User: My target is a MoaF-like domain-containing protein: MSKSFPYANRKFKLQMDNGLEVTNAYSGDGKTLNIEFLNGALKGTAMSVPFTWKAVTDKHFLISWQETDKSTVVHCDNFADKKSYAYYTMMDGSFFVMEGVIEEMA

My starting binder is a nanobody: QVQLVESGGGMVQPGGSLRLSCAASGFTFSNYYMSWVRRAPGKGPEWVSTINPDGSLTSYADSVKGRFTISRDNAKNTLYLQMNSLKPEDTALYYCTAAKGYYGAITLEDFDYWGQGTQVTVSS

Predicted structure:
Amino acid sequence: MSKSFPYANRKFKLQMDNGLEVTNAYSGDGKTLNIEFLNGALKGTAMSVPFTWKAVTDKHFLISWQETDKSTVVHCDNFADKKSYAYYTMMDGSFFVMEGVIEEMA
Amino acid sequence: QVQLVESGGGMVQPGGSLRLSCAASGFTFSNYYMSWVRRAPGKGPEWVSTINPDGSLTSYADSVKGRFTISRDNAKNTLYLQMNSLKPEDTALYYCTAAKGYYGAITLEDFDYWGQGTQVTVSS
């Protein structure tokens, strides 16, 4: 049973099927996620959020957080196969399901 | 019925200032990303600025950074744009727009609601 996040200190670019592009950068202690928006009306802004995670398989990680407006995001990320699935619920109950490519940056 | 009504436009000399307002009704204003979009004569629409629902995040086009300030008052259902150091290239029809979440604000076609616009003219 691992207690350390394997992708701590690593940064990933996500390119989702709705056109959203962000980077997800994980802190060294594996407890904080920094999300930077690369396109859209939030381009150039960032948020830092505490996150939770669980390894479901050796390749699949459930990763979840709340954003600054209290929206809830749950990912299933497969870093090895570069596939990301995301479930996003807004405070008004709007619900979005998306998938995309996740790829490590330098 | 959703309404977005812009006001505060007018004619101003280069270097001047204007403050635009947008009165919103018919939806829960505090749940929406709000934006300003402008359309200059002979040009397509250009995104100007966006503010998230609680006002904690703002973003600006490079052409207006440092000169324009977006703000909102959720108690009054009103969006603002303070425009300082205005230039002739800022001349445009300025629209107030609304979208749910950042998915509804990735492209200009994603905005759910649009106002009718208020004209800003910067001319000597």

Where do they meet?

Expert: The site combines target strands, carrying hydrophobic L20, F37, M47, Y88, M90, F96 and M98 and acidic E67, with target loops that include G40 to K43, T68 and D92. The binder reaches it mainly through CDR3, helped by CDR1, CDR2 and framework W47. Numbering is sequential along each chain and follows no antibody scheme. All structures and binding effects here are computed, not measured.

User: In CDR2, binder S56 grazes target T68, and binder L57 grazes target A46 and M47. Will S56G+L57I let the binder engage the target more strongly?

Expert: No, less strongly, by prediction. The mutant has no reliable pose, so contacts can't explain why. The starting design remains the template, the best so far, on which the next mutant is built.

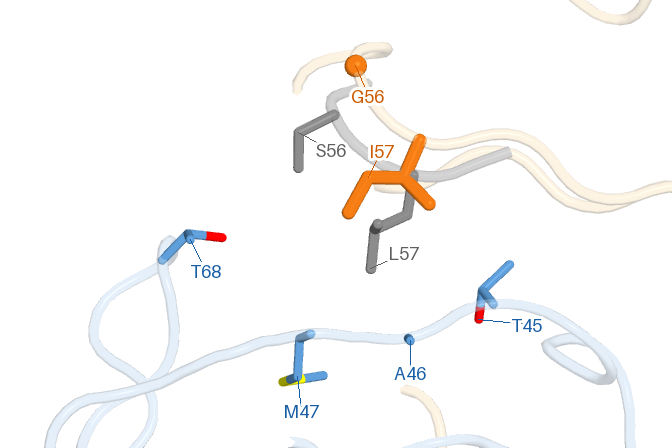
S56G+L57I near target T45, A46, M47 and T68, with old side chains gray, new ones orange and target residues blue. These views use one predicted model apiece and draw its polar contacts as dashes; some don't hold up in repeat predictions, and the text doesn't count them.

User: In CDR3, binder K100 rests against target M90, forms a salt bridge with D92 and hydrogen-bonds to S94. Binder G101 brushes target Y88 and M90. Is binding better after K100A+G101K, or not?

Expert: Not better: predicted binding is worse, and the template stays. The pose is uncertain, but a lysine moved one position along may be unable to recover the original charge pairing.

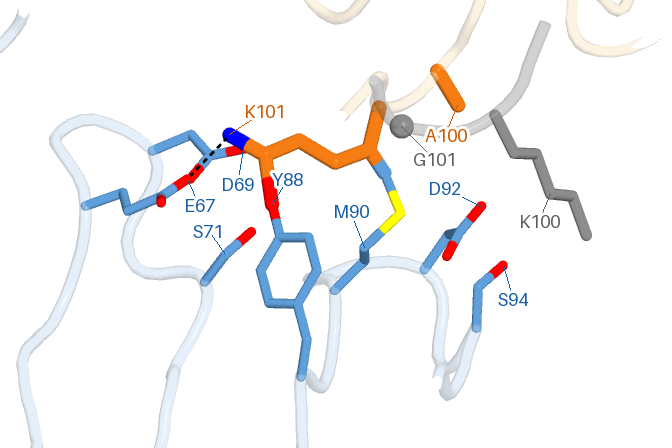
K100A+G101K beside target Y88, M90, D92 and S94.

User: Binder Y33, in CDR1, lies against target L42, and binder Y103, in CDR3, against target L20, Y88, F96 and M98. Is Y33L+Y103R a worse binder than the template?

Expert: No, it is predicted to bind better and becomes the template. Binder L33 meets target A41 and L42, while R103 keeps target L20 and forms a salt bridge with E67. Binder L57 gains target L42, and binder Y102 loses its packing against target E67. The new charge pair or leucine's fit against the loop could be responsible.

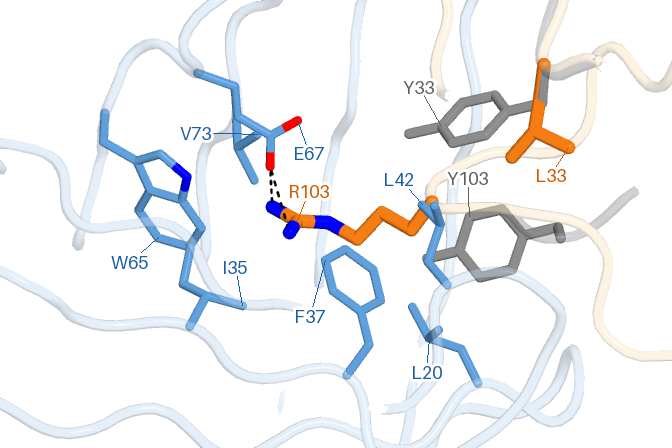
Y33L+Y103R, with the old binder laid onto the new pose, among target L20, F37, L42 and E67.

User: Binder D54, in CDR2, hydrogen-bonds to target T68, and binder I106, in CDR3, sits on target G19 and L20. How does D54G+I106V look for binding?

Expert: Unremarkable, with predicted binding about unchanged, so the template stays. G54 makes no lasting contact, while V106 still covers target G19 and L20. This suggests that the hydrogen bond is dispensable and a smaller branched side chain suffices.

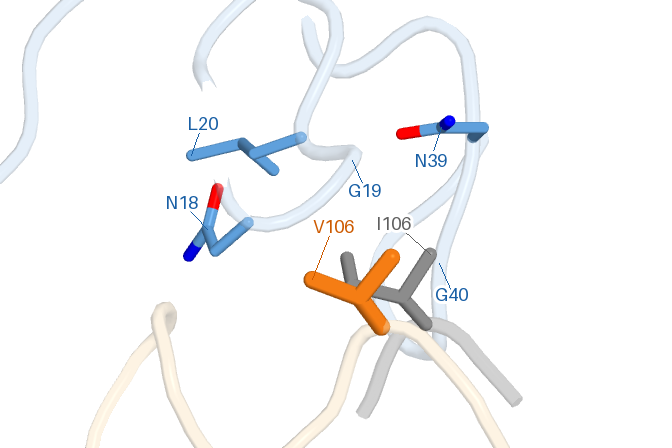
I106V beside target N18, G19 and L20.

User: Besides that D54 bond to target T68, binder A105 in CDR3 makes a backbone-to-backbone hydrogen bond with target A41. Will D54N+A105F strengthen engagement?

Expert: No, modelled binding is far weaker, and neither replacement is kept. No dependable pose emerges. A phenyl ring may not fit where two backbones approach so closely, though D54N could contribute.

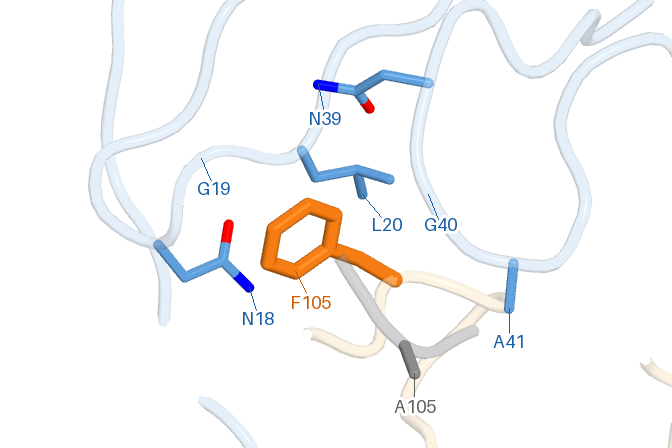
A105F near target N39, G40 and A41.

User: Binder L57 now leans on target L42 and T45, while binder Y102 in CDR3 only skims target E67 and Y88. Is binding better after L57F+Y102F, or not?

Expert: It's predicted to be far worse, so the template holds. The mutant can't be placed confidently, leaving the cause open: extra bulk at 57 and the lost hydroxyl at 102 are both candidates.

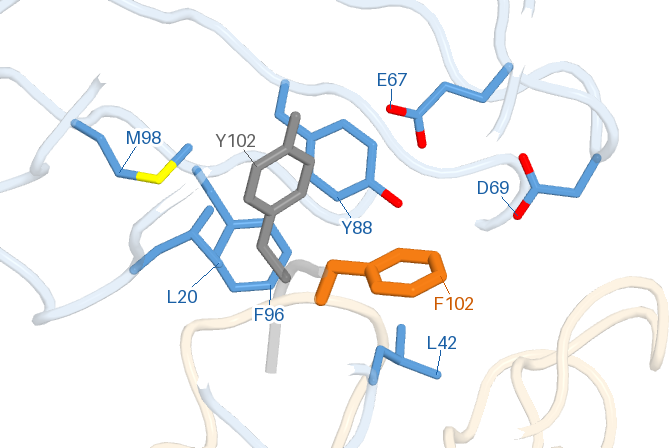
Y102F, laid onto the earlier design's pose, near target E67, Y88, F96 and M98.

User: Does Y102P alone, replacing that light touch on target E67 and Y88, make a worse binder?

Expert: No, it binds better in the prediction and is carried forward. P102 settles against target F96 and M98. Binder W47 gains target G40, while binder L57 leaves target T45. Proline's compact nonpolar ring probably suits this hydrophobic patch, and it may also stiffen CDR3.

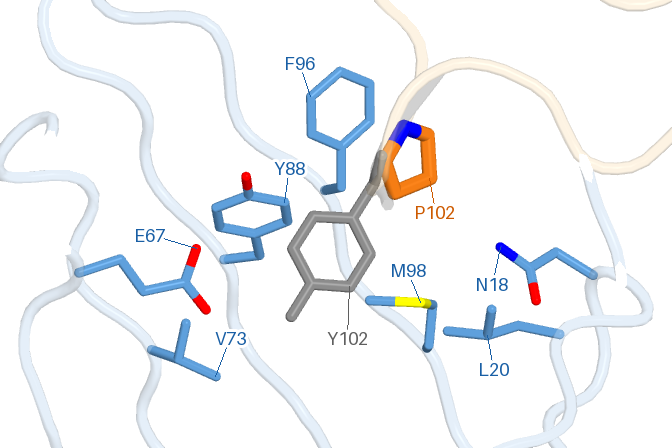
Y102P among target L20, Y88, F96 and M98.

User: How does A105Y look, at the binder alanine whose backbone bonds to target A41?

Expert: Poor; predicted binding deteriorates sharply, and alanine stays. There is no trustworthy pose, but this single replacement ties the loss to position 105, plausibly through crowding.

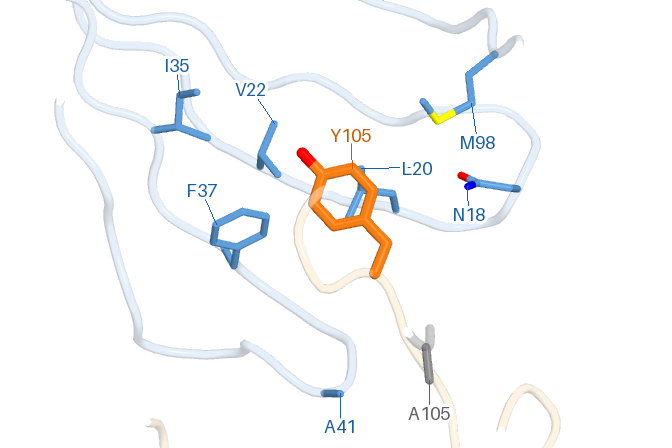
A105Y, laid onto the earlier design's pose, near target N18, L20, F37 and A41.

User: Binder R103 lies along target L20, F37 and Y88 and pairs with E67, while binder A105 holds target A41. Will R103Y+A105L engage the target more strongly?

Expert: No, far less strongly, as computed, so the template is unchanged. Y103 meets target F37, L42 and M47 and hydrogen-bonds to D69. L105 trades the backbone bond for contact with target N18, G19 and L20. Binder N31 loses target D92, and binder W47 loses target G40 and A41. Leucine may push the binder out of position, though this pair alone can't assign blame.

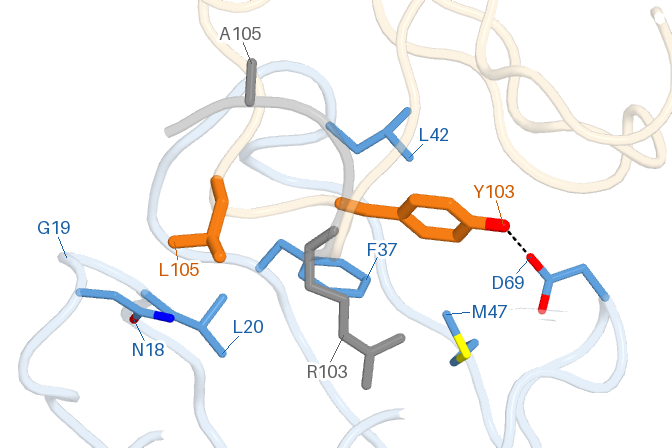
R103Y+A105L with target N18, G19, L20, F37, L42, M47 and D69.

User: Binder S35, in CDR1, just reaches target A41. Binder S59, in CDR2, touches target L42 and hydrogen-bonds to the K43 backbone. Is binding better after S35G+S59G?

Expert: Not better; it's predicted to be about the same, and both serines stay. G35 has no stable contact and G59 only grazes target T45, so neither serine appears essential.

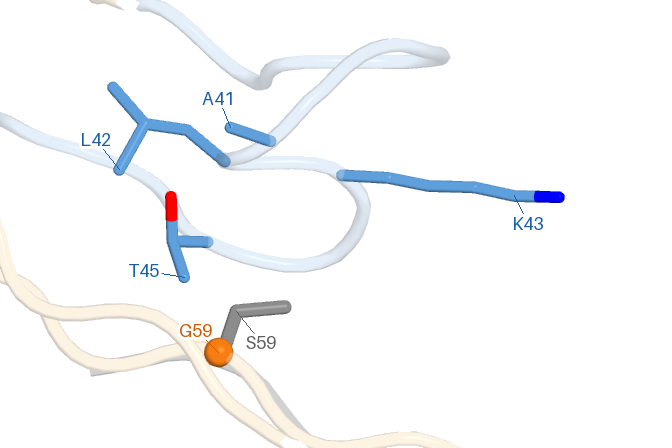
S59G near target L42, K43 and T45.

User: With binder S59 on target L42 and K43, and binder I106 on target G19 and L20, is S59R+I106L worse than the template?

Expert: Yes, it is expected to bind worse and is set aside. R59 hydrogen-bonds to the target G40 backbone and lies against L42 and K43. L106 adds target N18, and binder N31 gains a hydrogen bond to target D92. These added contacts don't explain the decline.

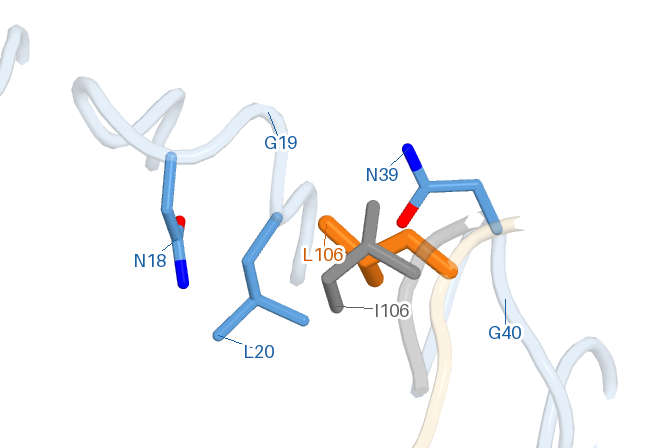
I106L beside target N18, G19 and L20.

User: Binder T58, in CDR2, brushes target T45, and binder R103 still contacts target L20, F37, Y88 and E67. How does T58I+R103Y look?

Expert: Promising: predicted binding improves, making this the template. I58 still only brushes target T45. Y103 nestles among target L20, F37, L42, M47, E67 and Y88 and hydrogen-bonds to E67. Tyrosine likely fills this hydrophobic pocket while keeping a polar link to the acid, though T58I may contribute. The result also points to A105L as the trouble in R103Y+A105L.

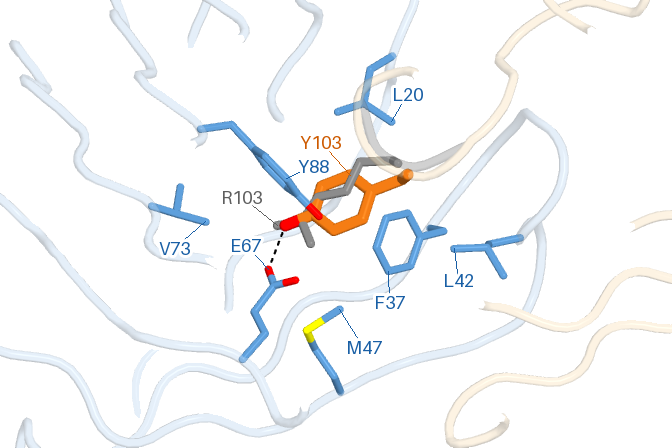
R103Y among target L20, F37, L42, M47, E67 and Y88.

User: Binder A105 bonds to the target A41 backbone, and binder I106 covers target G19 and L20. Will A105K+I106T give a stronger hold?

Expert: No, a far weaker one is predicted, and the template stands. K105 loses the bond and hardly reaches target G40 and A41, while T106 exchanges target L20 for G40. Binder P102 gains target Y88, but binder L33 and W47 lose target A41 and G40, respectively. The long lysine may dislodge the target loop, and threonine offers less hydrophobic surface.

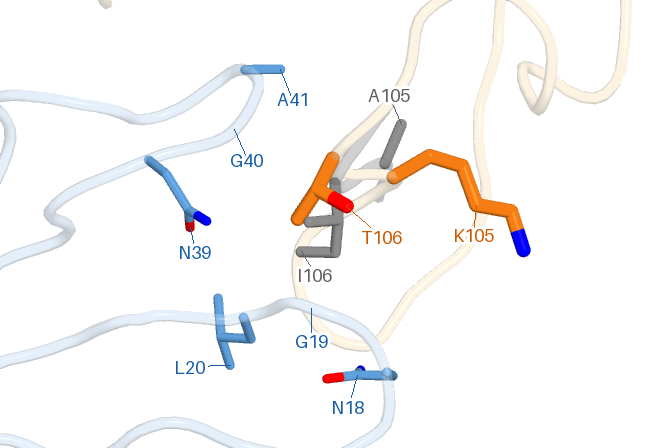
A105K+I106T near target G19, L20, G40 and A41.

User: Binder P102 rests on target F96 and M98. Is binding better after restoring tyrosine with P102Y, or not?

Expert: It's far worse in the prediction, so proline stays. Y102 moves to target F37, L42, M47 and E67, hydrogen-bonding to the last. Binder Y103 loses target L42, binder K100 loses target M90, and binder S56 loses a hydrogen bond to target T68. The neighbouring tyrosines seem to compete for one pocket.

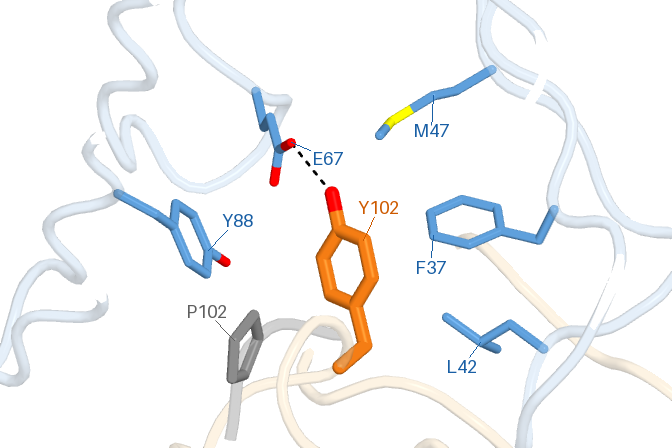
P102Y, with the old binder laid onto the new pose, among target F37, L42, M47, E67 and Y88.

User: Binder S35 makes only glancing contact with target A41. Is S35Y a worse binder than the template?

Expert: Yes, far worse by prediction, and it isn't kept. Y35 presses on target A41 and binder P102 gains target Y88, but binder L33 loses target A41 and binder S59 loses target L42. The ring probably displaces its neighbours from the target loop.

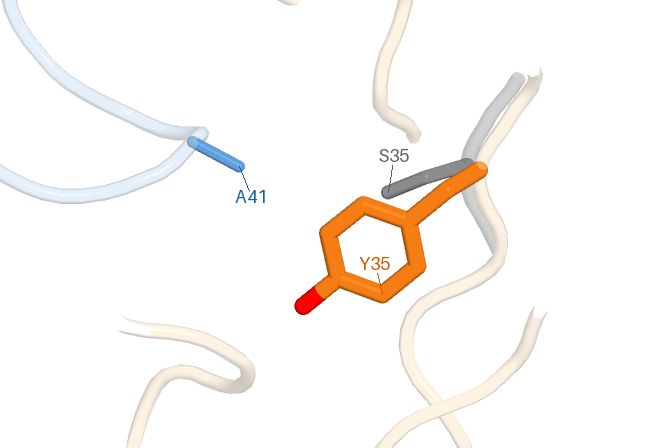
S35Y beside target A41.

User: Binder L33 contacts target A41 and L42, and binder I106 contacts target G19 and L20. How does L33A+I106Y look?

Expert: Poor; computed binding falls steeply, so the template stays. A33 has no steady contact, while Y106 adds target N18. Binder S59 switches its hydrogen bond from the backbone of target K43 to that of A41, and binder T50 and P102 gain target L42 and Y88, respectively. Lost leucine packing, tyrosine's bulk or both may shift the fit.

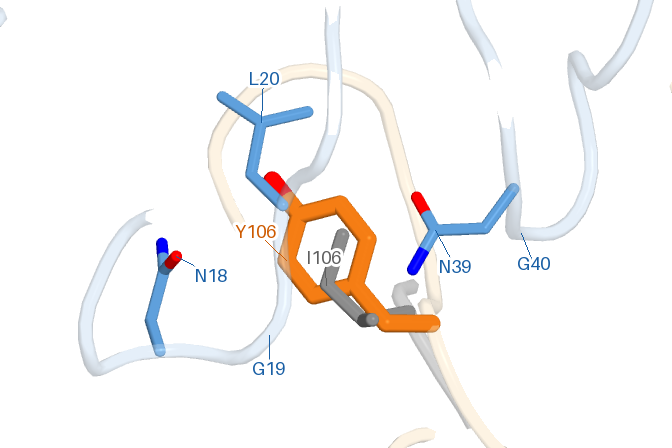
I106Y near target N18, G19 and L20.

User: Binder S59 touches target L42 and bonds to the K43 backbone. Will S59P engage the target more strongly?

Expert: No, less strongly, as modelled, and serine stays. P59 touches target L42 and T45 without the hydrogen bond. Binder L57 and P102 gain target T45 and Y88, respectively, while binder S56 loses its bond to target T68. Since S35G+S59G also gives up serine 59 at no clear cost, proline's constraint on the backbone is the likelier cause.

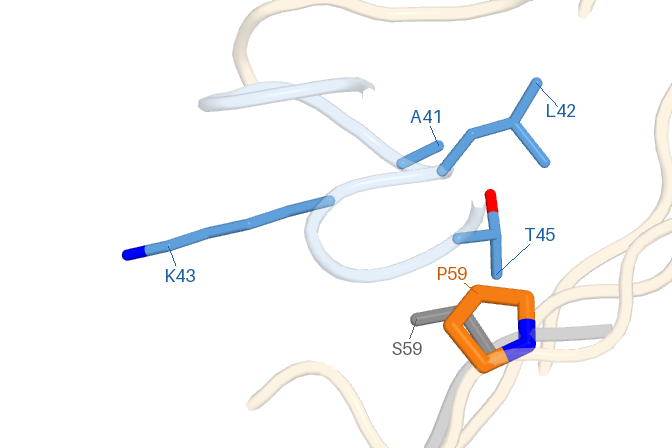
S59P beside target L42, K43 and T45.

User: Which design comes out best overall?

Expert: The one carrying Y33L+T58I+Y102P, with position 103 back at tyrosine: QVQLVESGGGMVQPGGSLRLSCAASGFTFSNYLMSWVRRAPGKGPEWVSTINPDGSLISYADSVKGRFTISRDNAKNTLYLQMNSLKPEDTALYYCTAAKGPYGAITLEDFDYWGQGTQVTVSS

It is predicted to bind far better than the start, with a confidently modelled interface.

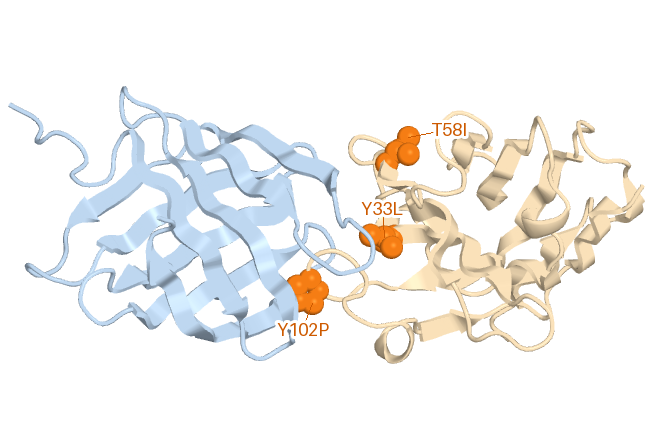
The whole final complex, with the target pale blue, the binder pale orange and side chains that differ from the start as orange spheres.

User: What does this target want from a binder?

Expert: The predictions favor a CDR3 that divides up the hydrophobic surface: compact P102 on target F96 and M98, aromatic Y103 in the pocket around target E67, and branched I106 on target G19 and L20, where valine also seems tolerated. Binder K100 supplies a positive charge for target D92, and small A105 allows the backbone bond to target A41.

They also favor nonpolar packing around target G40 to L42, from binder L33, W47 and L57. Binder positions 35 and 59 do best with small side chains, D54 appears dispensable, and the contribution of I58 is unresolved.

They argue against tyrosine at binder position 102 alongside Y103, a large ring at 35 and proline at 59. Most consistently, they disfavor bulk at 105: every mutant enlarging that alanine is predicted to bind far worse.